Researcher: The target is a DUF4913 domain-containing protein from Micrococcaceae.

Target sequence: MSEEFGDAFGDEEVQPAERGHGHAGREPELVYSSAVEFFSELLAQSYVREVNEGAAYAWCPEWYKHPEALIRMEATWRAWEHLRLEPALGISTWWLNHADPHMRVLMDKEGPFKKCAYDGHKTPALDRTALPHKTPEAGIFD

Starting minibinder sequence: SEELFILMGEKIAAVSRNPTPEAIAELEQLLRELAENMDGFEPQPARVYLLTMRAILRKARSQ

The predicted pose of the binder on its target:
């Protein structure tokens, strides 16, 4: 925006005006710097379950090597950063609407960690990195 | 109880929005009382609230 320090983030929007700091009452700073930090410092200790090796749930200690898990964890973390600001029901809303739904998918024995082990990530075969798909032939939707 | 979870959420939001010494002290007091009654870390829904309280207190104490 236009300014140097004296008025770097003035009151204007504008187009732009905005963009980060500069207004009183804007969002507080994030508590965590990454989804990985959020998981290791908070979420991992919130969802202690027996996992893998005959247990009801699955988990990967290198979950961040799974693109779906990384995206779900980012969403869960950023929802926590927002919802901790809401009085009374923010954390409950986060837990019921964000954390549990994502973690239930991730920990499902048939979910993205199905082939992984308690002690490490198992790299999928090259031809199993996406759902199978083919380009439709022209005209099929006419 | 539901009143306790509501109180925890109120105190978490108060420190998160504006970490005044008074808000911090109230959240610290609540966390101490909960810790005395839980005999350690519990694997339950309350666990998420306790971890959240500790996280925002650590952030607030660092500045």

Modeller: All structures and binding outcomes here are predictions from modelled complexes, not measurements.

Researcher: Does M53G strengthen the binder's predicted hold on the target?

Modeller: Yes, it strengthens predicted binding and becomes the running best. Neither methionine nor glycine at this helix 3 position keeps contact with the target, but binder Q44 now rests against target Y47 and W95. The benefit seems indirect, perhaps from the helix settling differently without a bulky side chain.

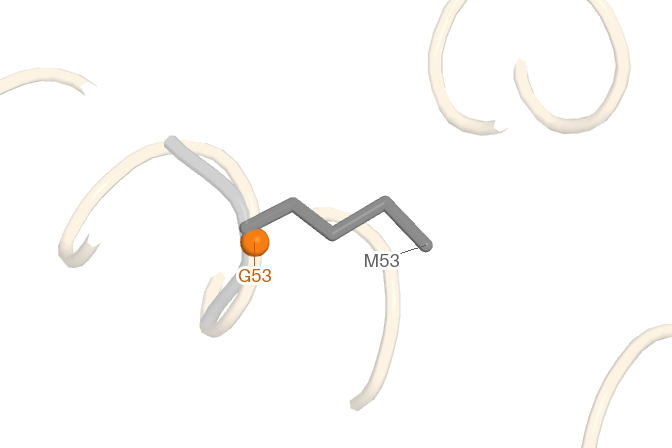
M53G, with the old side chain gray and the new orange; target residues, blue in close-ups, are too distant to appear. Dashes in these pictures mark polar contacts in a single prediction; a bond that most other predictions lack is treated as absent in the text.

Researcher: Tell me what T52S does to predicted affinity.

Modeller: It leaves it about unchanged, so threonine stays. Both residues hydrogen-bond to target W80 from helix 3. Serine lacks the methyl group and loses target I91, while binder A13 gains target E86 and binder A55 gains target Y32, which may compensate.

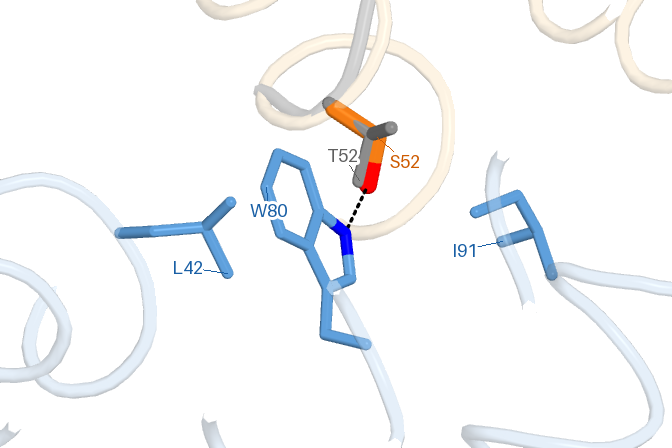
T52S with target L42, W80 and I91.

Researcher: If we make A13G/L51F, do we lose affinity in the model?

Modeller: Yes, predicted affinity falls sharply. In helix 1, A13 sits against target L85 and P87, whereas glycine only grazes that region. In helix 3, phenylalanine keeps leucine's contact with target Q45 but loses target S46. Binder Y49 also loses its hydrogen bond to the target's S92 backbone. Either substitution could be responsible.

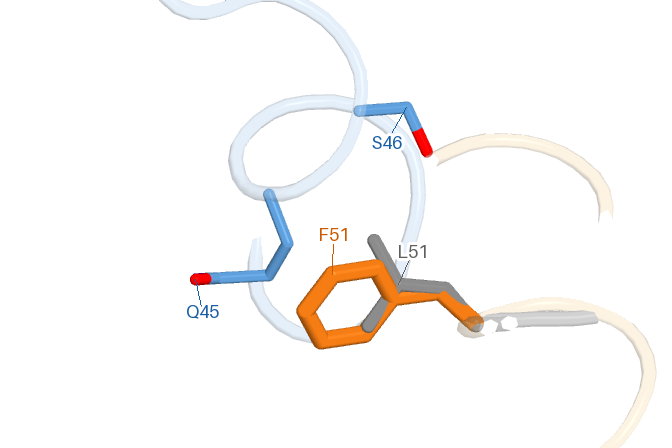
L51F with target Q45 and S46, the old binder overlaid on the new pose.

Researcher: Does F5L/R17E strengthen modelled binding?

Modeller: No, it is predicted to get much weaker. Binder position 5 only skims target A88 with either residue. Further along helix 1, R17 lies against target L85 and hydrogen-bonds to its backbone; glutamate loses both interactions and merely brushes target P28. Its inability to donate that bond is a plausible cause, though the trial doesn't isolate it.

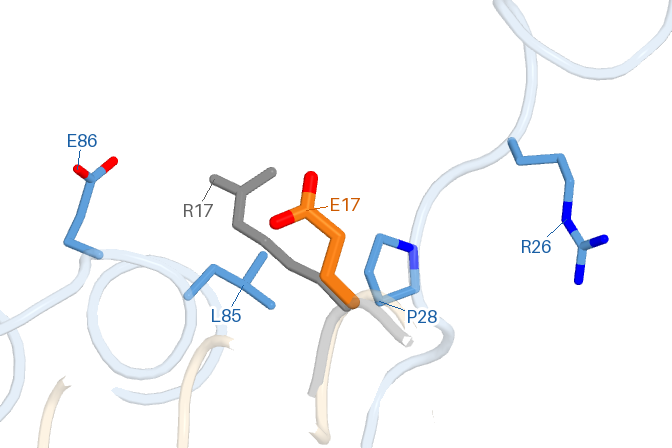
R17E with target R26, P28, L85 and E86.

Researcher: What does S16M/A55M do to expected affinity?

Modeller: It lowers it greatly in the model, leaving no reliable placement for the binder. Beforehand, S16 in helix 1 hydrogen-bonds to target R84, and A55 in helix 3 touches target W80. Methionine lacks serine's hydroxyl and might crowd either site.

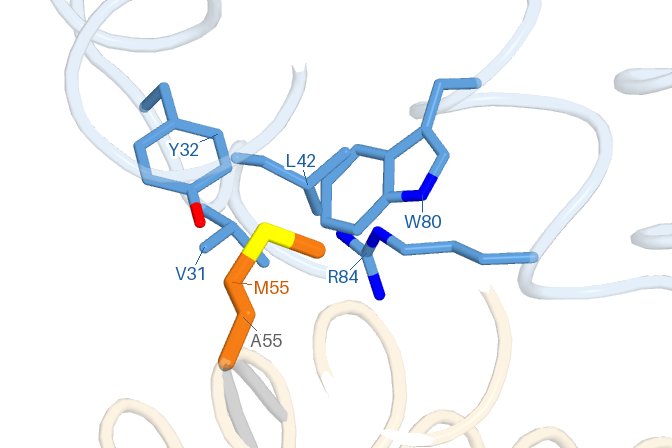
A55M overlaid on the earlier pose, with target V31, Y32, L42, W80 and R84.

Researcher: If we make E10I/A13K, do we lose predicted affinity?

Modeller: Yes, it falls steeply, and the modelled arrangement becomes uncertain. These helix 1 positions originally meet target A88, L85 and P87. A long, charged lysine may not fit where alanine does, but replacing the glutamate could matter too.

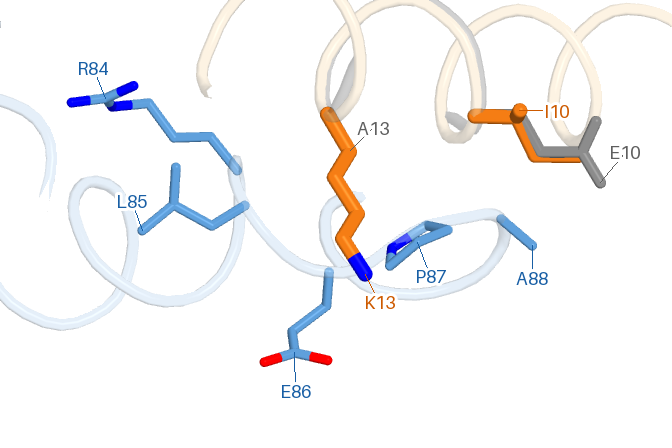
E10I/A13K overlaid on the earlier pose, with target R84 through A88.

Researcher: Does P45Q strengthen predicted binding?

Modeller: Yes, it does, and it joins M53G in the running best. Both residues lean on target W95 from early in helix 3, and binder I12 gains contact with target R84. Glutamine may relax a backbone constraint imposed by proline; the local contacts alone don't explain the gain.

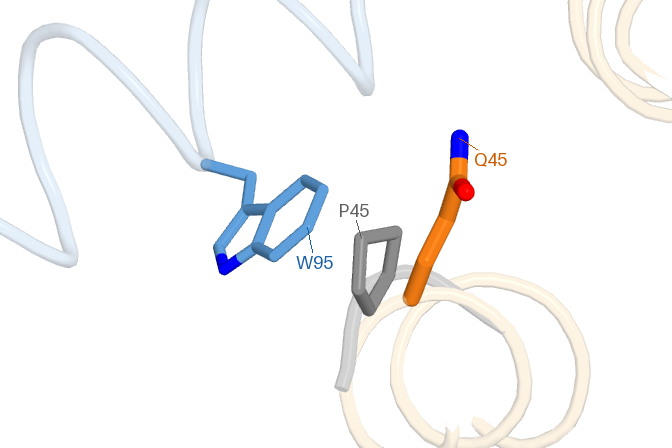
P45Q with target W95.

Researcher: Tell me what P43E does to computed affinity.

Modeller: It leaves it about the same, so proline stays. Neither residue makes lasting contact with the target from the start of helix 3, which may explain the tolerance. Binder R47 loses contact with target S46 at little apparent cost.

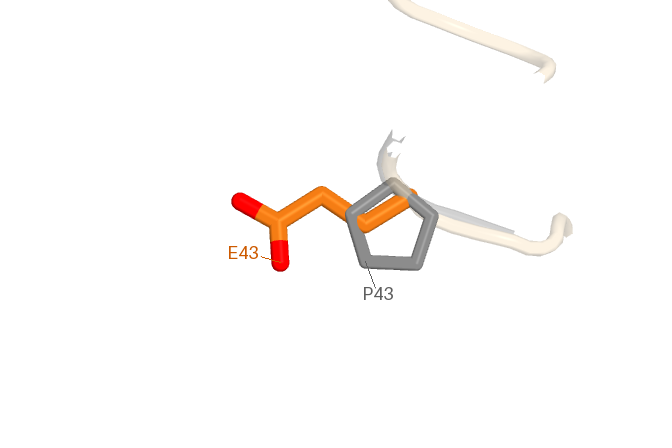
P43E, with no target residue near enough to show.

Researcher: If we make G9L/Q63Y, is affinity expected to drop?

Modeller: Yes, a large drop is predicted, with no dependable binding geometry. G9 in helix 1 lightly touches the target's E86–A88 loop, while the binder's terminal Q63 grazes target E29. Glycine may leave room for that loop where leucine cannot, although tyrosine's role remains unresolved.

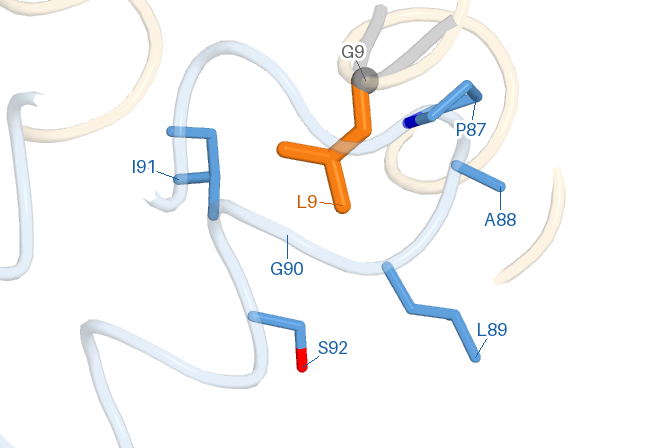
G9L overlaid on the earlier pose, with target P87 through S92.

Researcher: Does R17K strengthen binding in the model?

Modeller: No, predicted binding stays about the same, and arginine is retained. The binder shifts, yet lysine preserves both the contact with target L85 and the hydrogen bond to its backbone. A long, positive hydrogen-bond donor seems sufficient here.

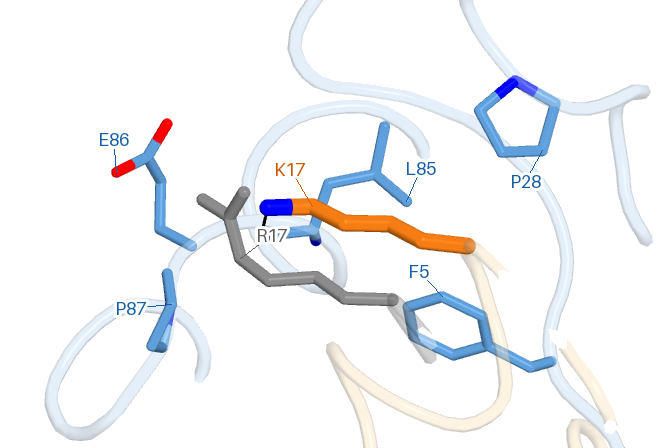
R17K with target F5, P28, L85, E86 and P87.

Researcher: What does A13V/V48A do to predicted affinity?

Modeller: It lowers it substantially. Binder V13 keeps target L85 but loses P87, and A48 in helix 3 keeps target W95 but loses W94. Binder R17 also lets go of target L85. Branched valine may displace helix 1, while alanine may be too short to cover both tryptophans. New hydrogen bonds to target S92 apparently don't compensate.

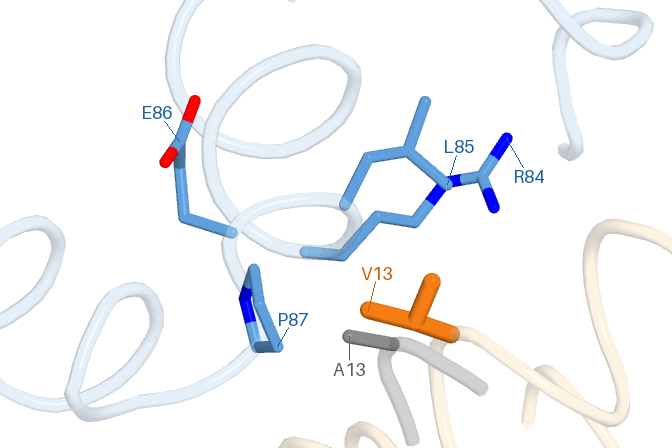
A13V with target R84, L85, E86 and P87.

Researcher: If we make I56E/K59R, do we lose modelled affinity?

Modeller: Yes, the predicted loss is large. In helix 3, I56 touches target W80 and R84; glutamate forms a salt bridge with that arginine but abandons the tryptophan. Binder R59 keeps target V31, yet loses lysine's salt bridge to target E29 and hydrogen bond to the target's L30 backbone. It also approaches the positive target R84, so repulsion may add to the cost.

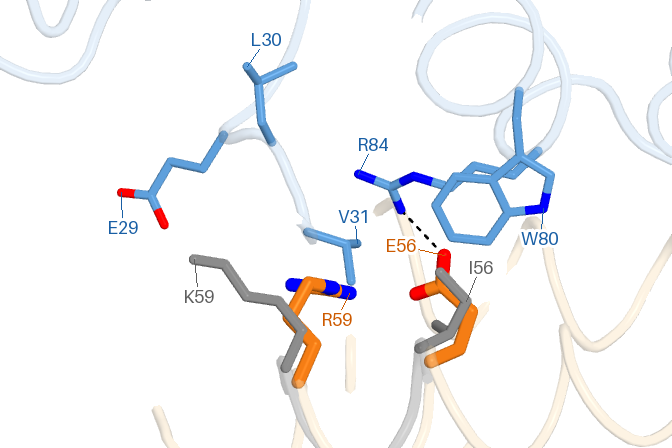
I56E/K59R with target E29, L30, V31, W80 and R84.

Researcher: Does I12F/T52S strengthen predicted binding?

Modeller: Yes, and both substitutions enter the running best. In helix 1, phenylalanine meets the hydrophobic target I91, whereas isoleucine touches target R84. Binder S52 gives up target I91 but still hydrogen-bonds to target W80. Binder A13 gains a backbone-to-backbone hydrogen bond with target R84, and binder A55 reaches target Y32. Since T52S alone is about neutral in an earlier design, phenylalanine probably contributes, perhaps using room that serine frees.

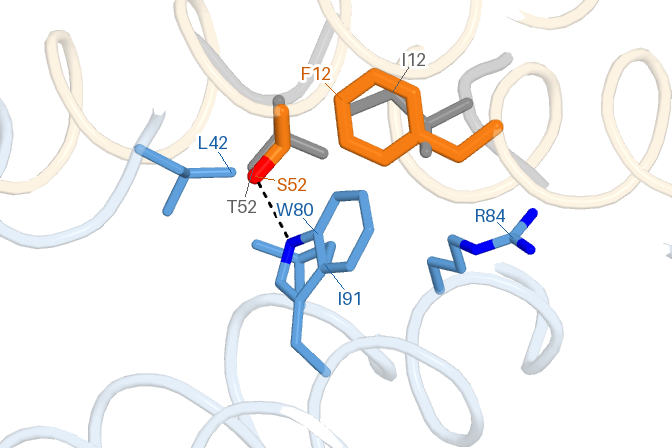
I12F/T52S with target L42, W80, R84 and I91.

Researcher: Tell me what F12I/S16N does to expected affinity.

Modeller: It lowers it sharply in the prediction. Back as isoleucine, binder position 12 scarcely reaches target I91. Asparagine keeps serine's hydrogen bond to target R84 and adds one to its backbone, but binder A13 loses its own bond there. The added polar contact may not repay the disturbed packing; the substitutions' effects can't be separated.

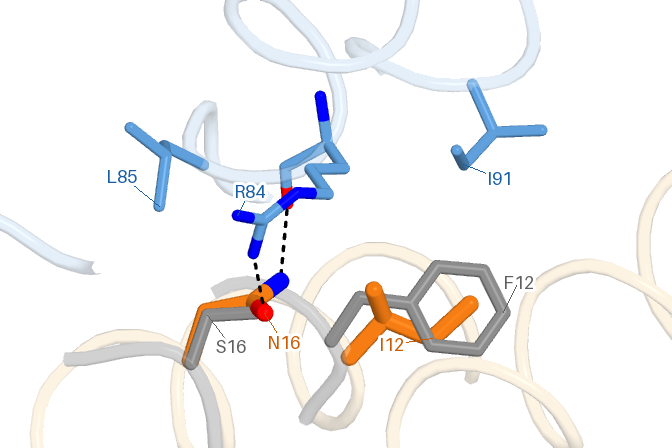
F12I/S16N with target R84, L85 and I91.

Researcher: If we make R47H, do we lose predicted affinity?

Modeller: Yes, it falls. Arginine in helix 3 lies against target S46, while histidine instead hydrogen-bonds to the backbone of target Q45. The longer, flexible side chain may follow this surface better than a ring.

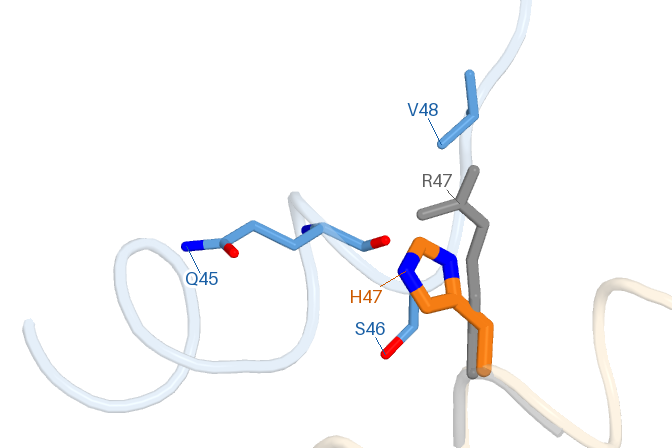
R47H with target Q45, S46 and V48.

Researcher: Does G9M/S52N strengthen modelled binding?

Modeller: No, predicted binding gets far weaker, and the new contacts can't be trusted. Methionine adds bulk where binder G9 skims the target's E86–A88 loop, and asparagine replaces the small hydroxyl side chain bonded to target W80. Either could spoil the fit.

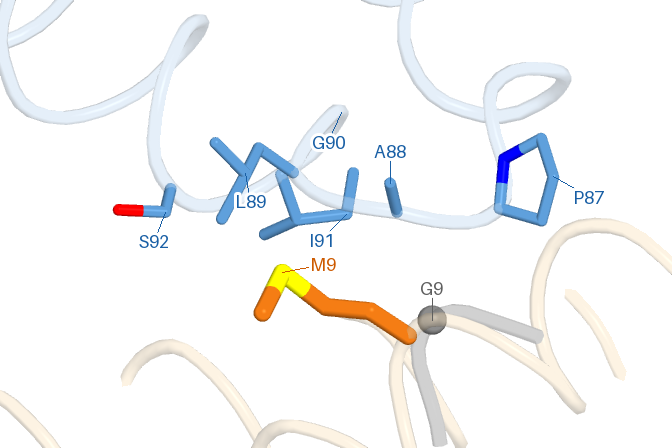
G9M with target P87 through S92.

Researcher: What does L51P do to computed affinity?

Modeller: It lowers it drastically, with no convincing docked arrangement. Leucine rests on target Q45 and S46 from the middle of helix 3. Proline lacks a backbone amide hydrogen and probably distorts that helix, which carries much of the interface.

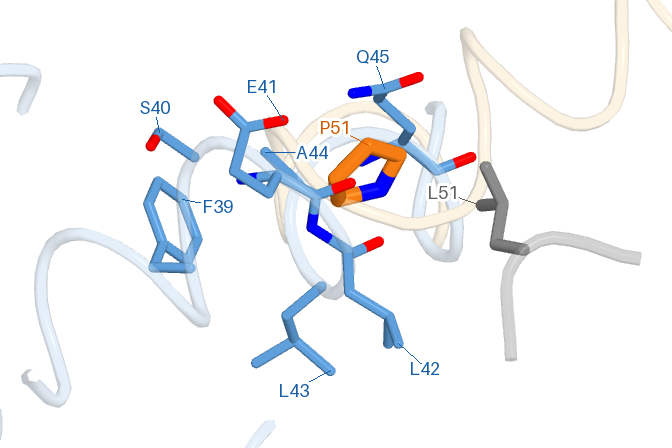
L51P overlaid on the earlier pose, with target F39 through Q45.

Researcher: If we make A55I, does the model lose affinity?

Modeller: Yes, predicted affinity falls heavily. Isoleucine keeps alanine's contacts with target Y32 and W80 and adds target L42. However, binder A13 and R17 lose their hydrogen bonds to the target backbone, suggesting that bulk on helix 3 pushes helix 1 out of position.

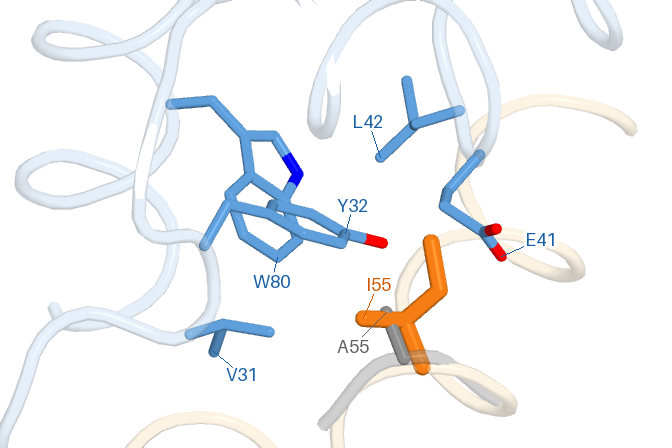
A55I with target V31, Y32, E41, L42 and W80.

Researcher: Does A55K strengthen predicted binding?

Modeller: No, it gets weaker, though less so than with isoleucine. Lysine keeps target Y32, adds target V31 and forms salt bridges with target E37 and E41, but leaves target W80. Its flexibility and charge may soften the cost of its size without matching alanine's fit.

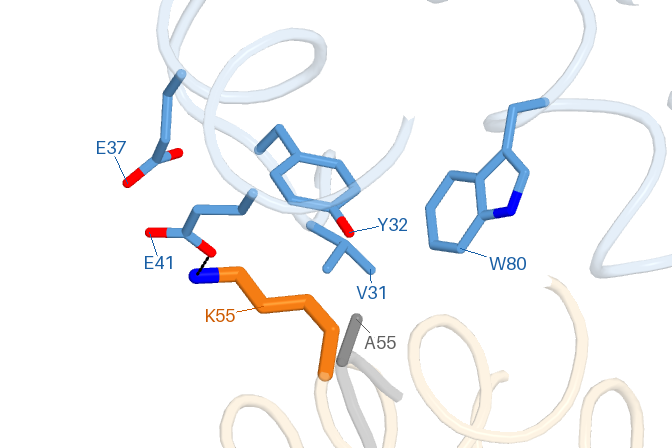
A55K with target V31, Y32, E37, E41 and W80.

Researcher: Which design is best overall?

Modeller: The one carrying I12F/P45Q/T52S/M53G. It is predicted to bind far better than the start, with a confidently modelled interface.

Its sequence is: SEELFILMGEKFAAVSRNPTPEAIAELEQLLRELAENMDGFEPQQARVYLLSGRAILRKARSQ

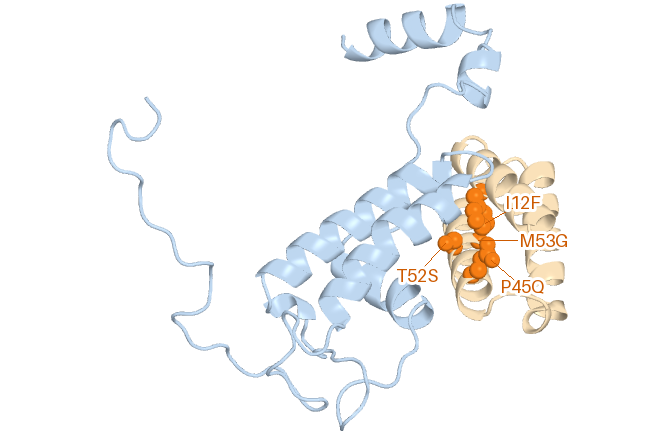
The final complex, with the target pale blue, the binder pale orange and side chains that differ from the start as orange spheres.

Researcher: What does this target want from a binder?

Modeller: The predictions favor two closely fitted helices. On binder helix 1, they favor small G9 and A13 beside the target's L85–A88 stretch, aromatic F12 against target I91, and S16 bonding to target R84, though these preferences come from paired substitutions. Binder position 17 suits arginine or lysine, donating to the target's L85 backbone.

On helix 3, they favor binder Q44, Q45 and V48 around target W95, with the valine also covering target W94, and binder Y49 at target I91 and S92. Binder R47 and L51 cover target S46. Target W80 suits a small hydroxyl at binder position 52, alanine at 55 and hydrophobic I56, while binder K59 pairs with target E29. Away from the interface, glycine is favored over methionine at binder position 53.

They argue against proline in mid-helix, histidine at binder position 47, and bulk at 55 and probably at 9 and 13. An extra salt bridge or hydrogen bond does not ensure better predicted binding when existing contacts are lost along the way.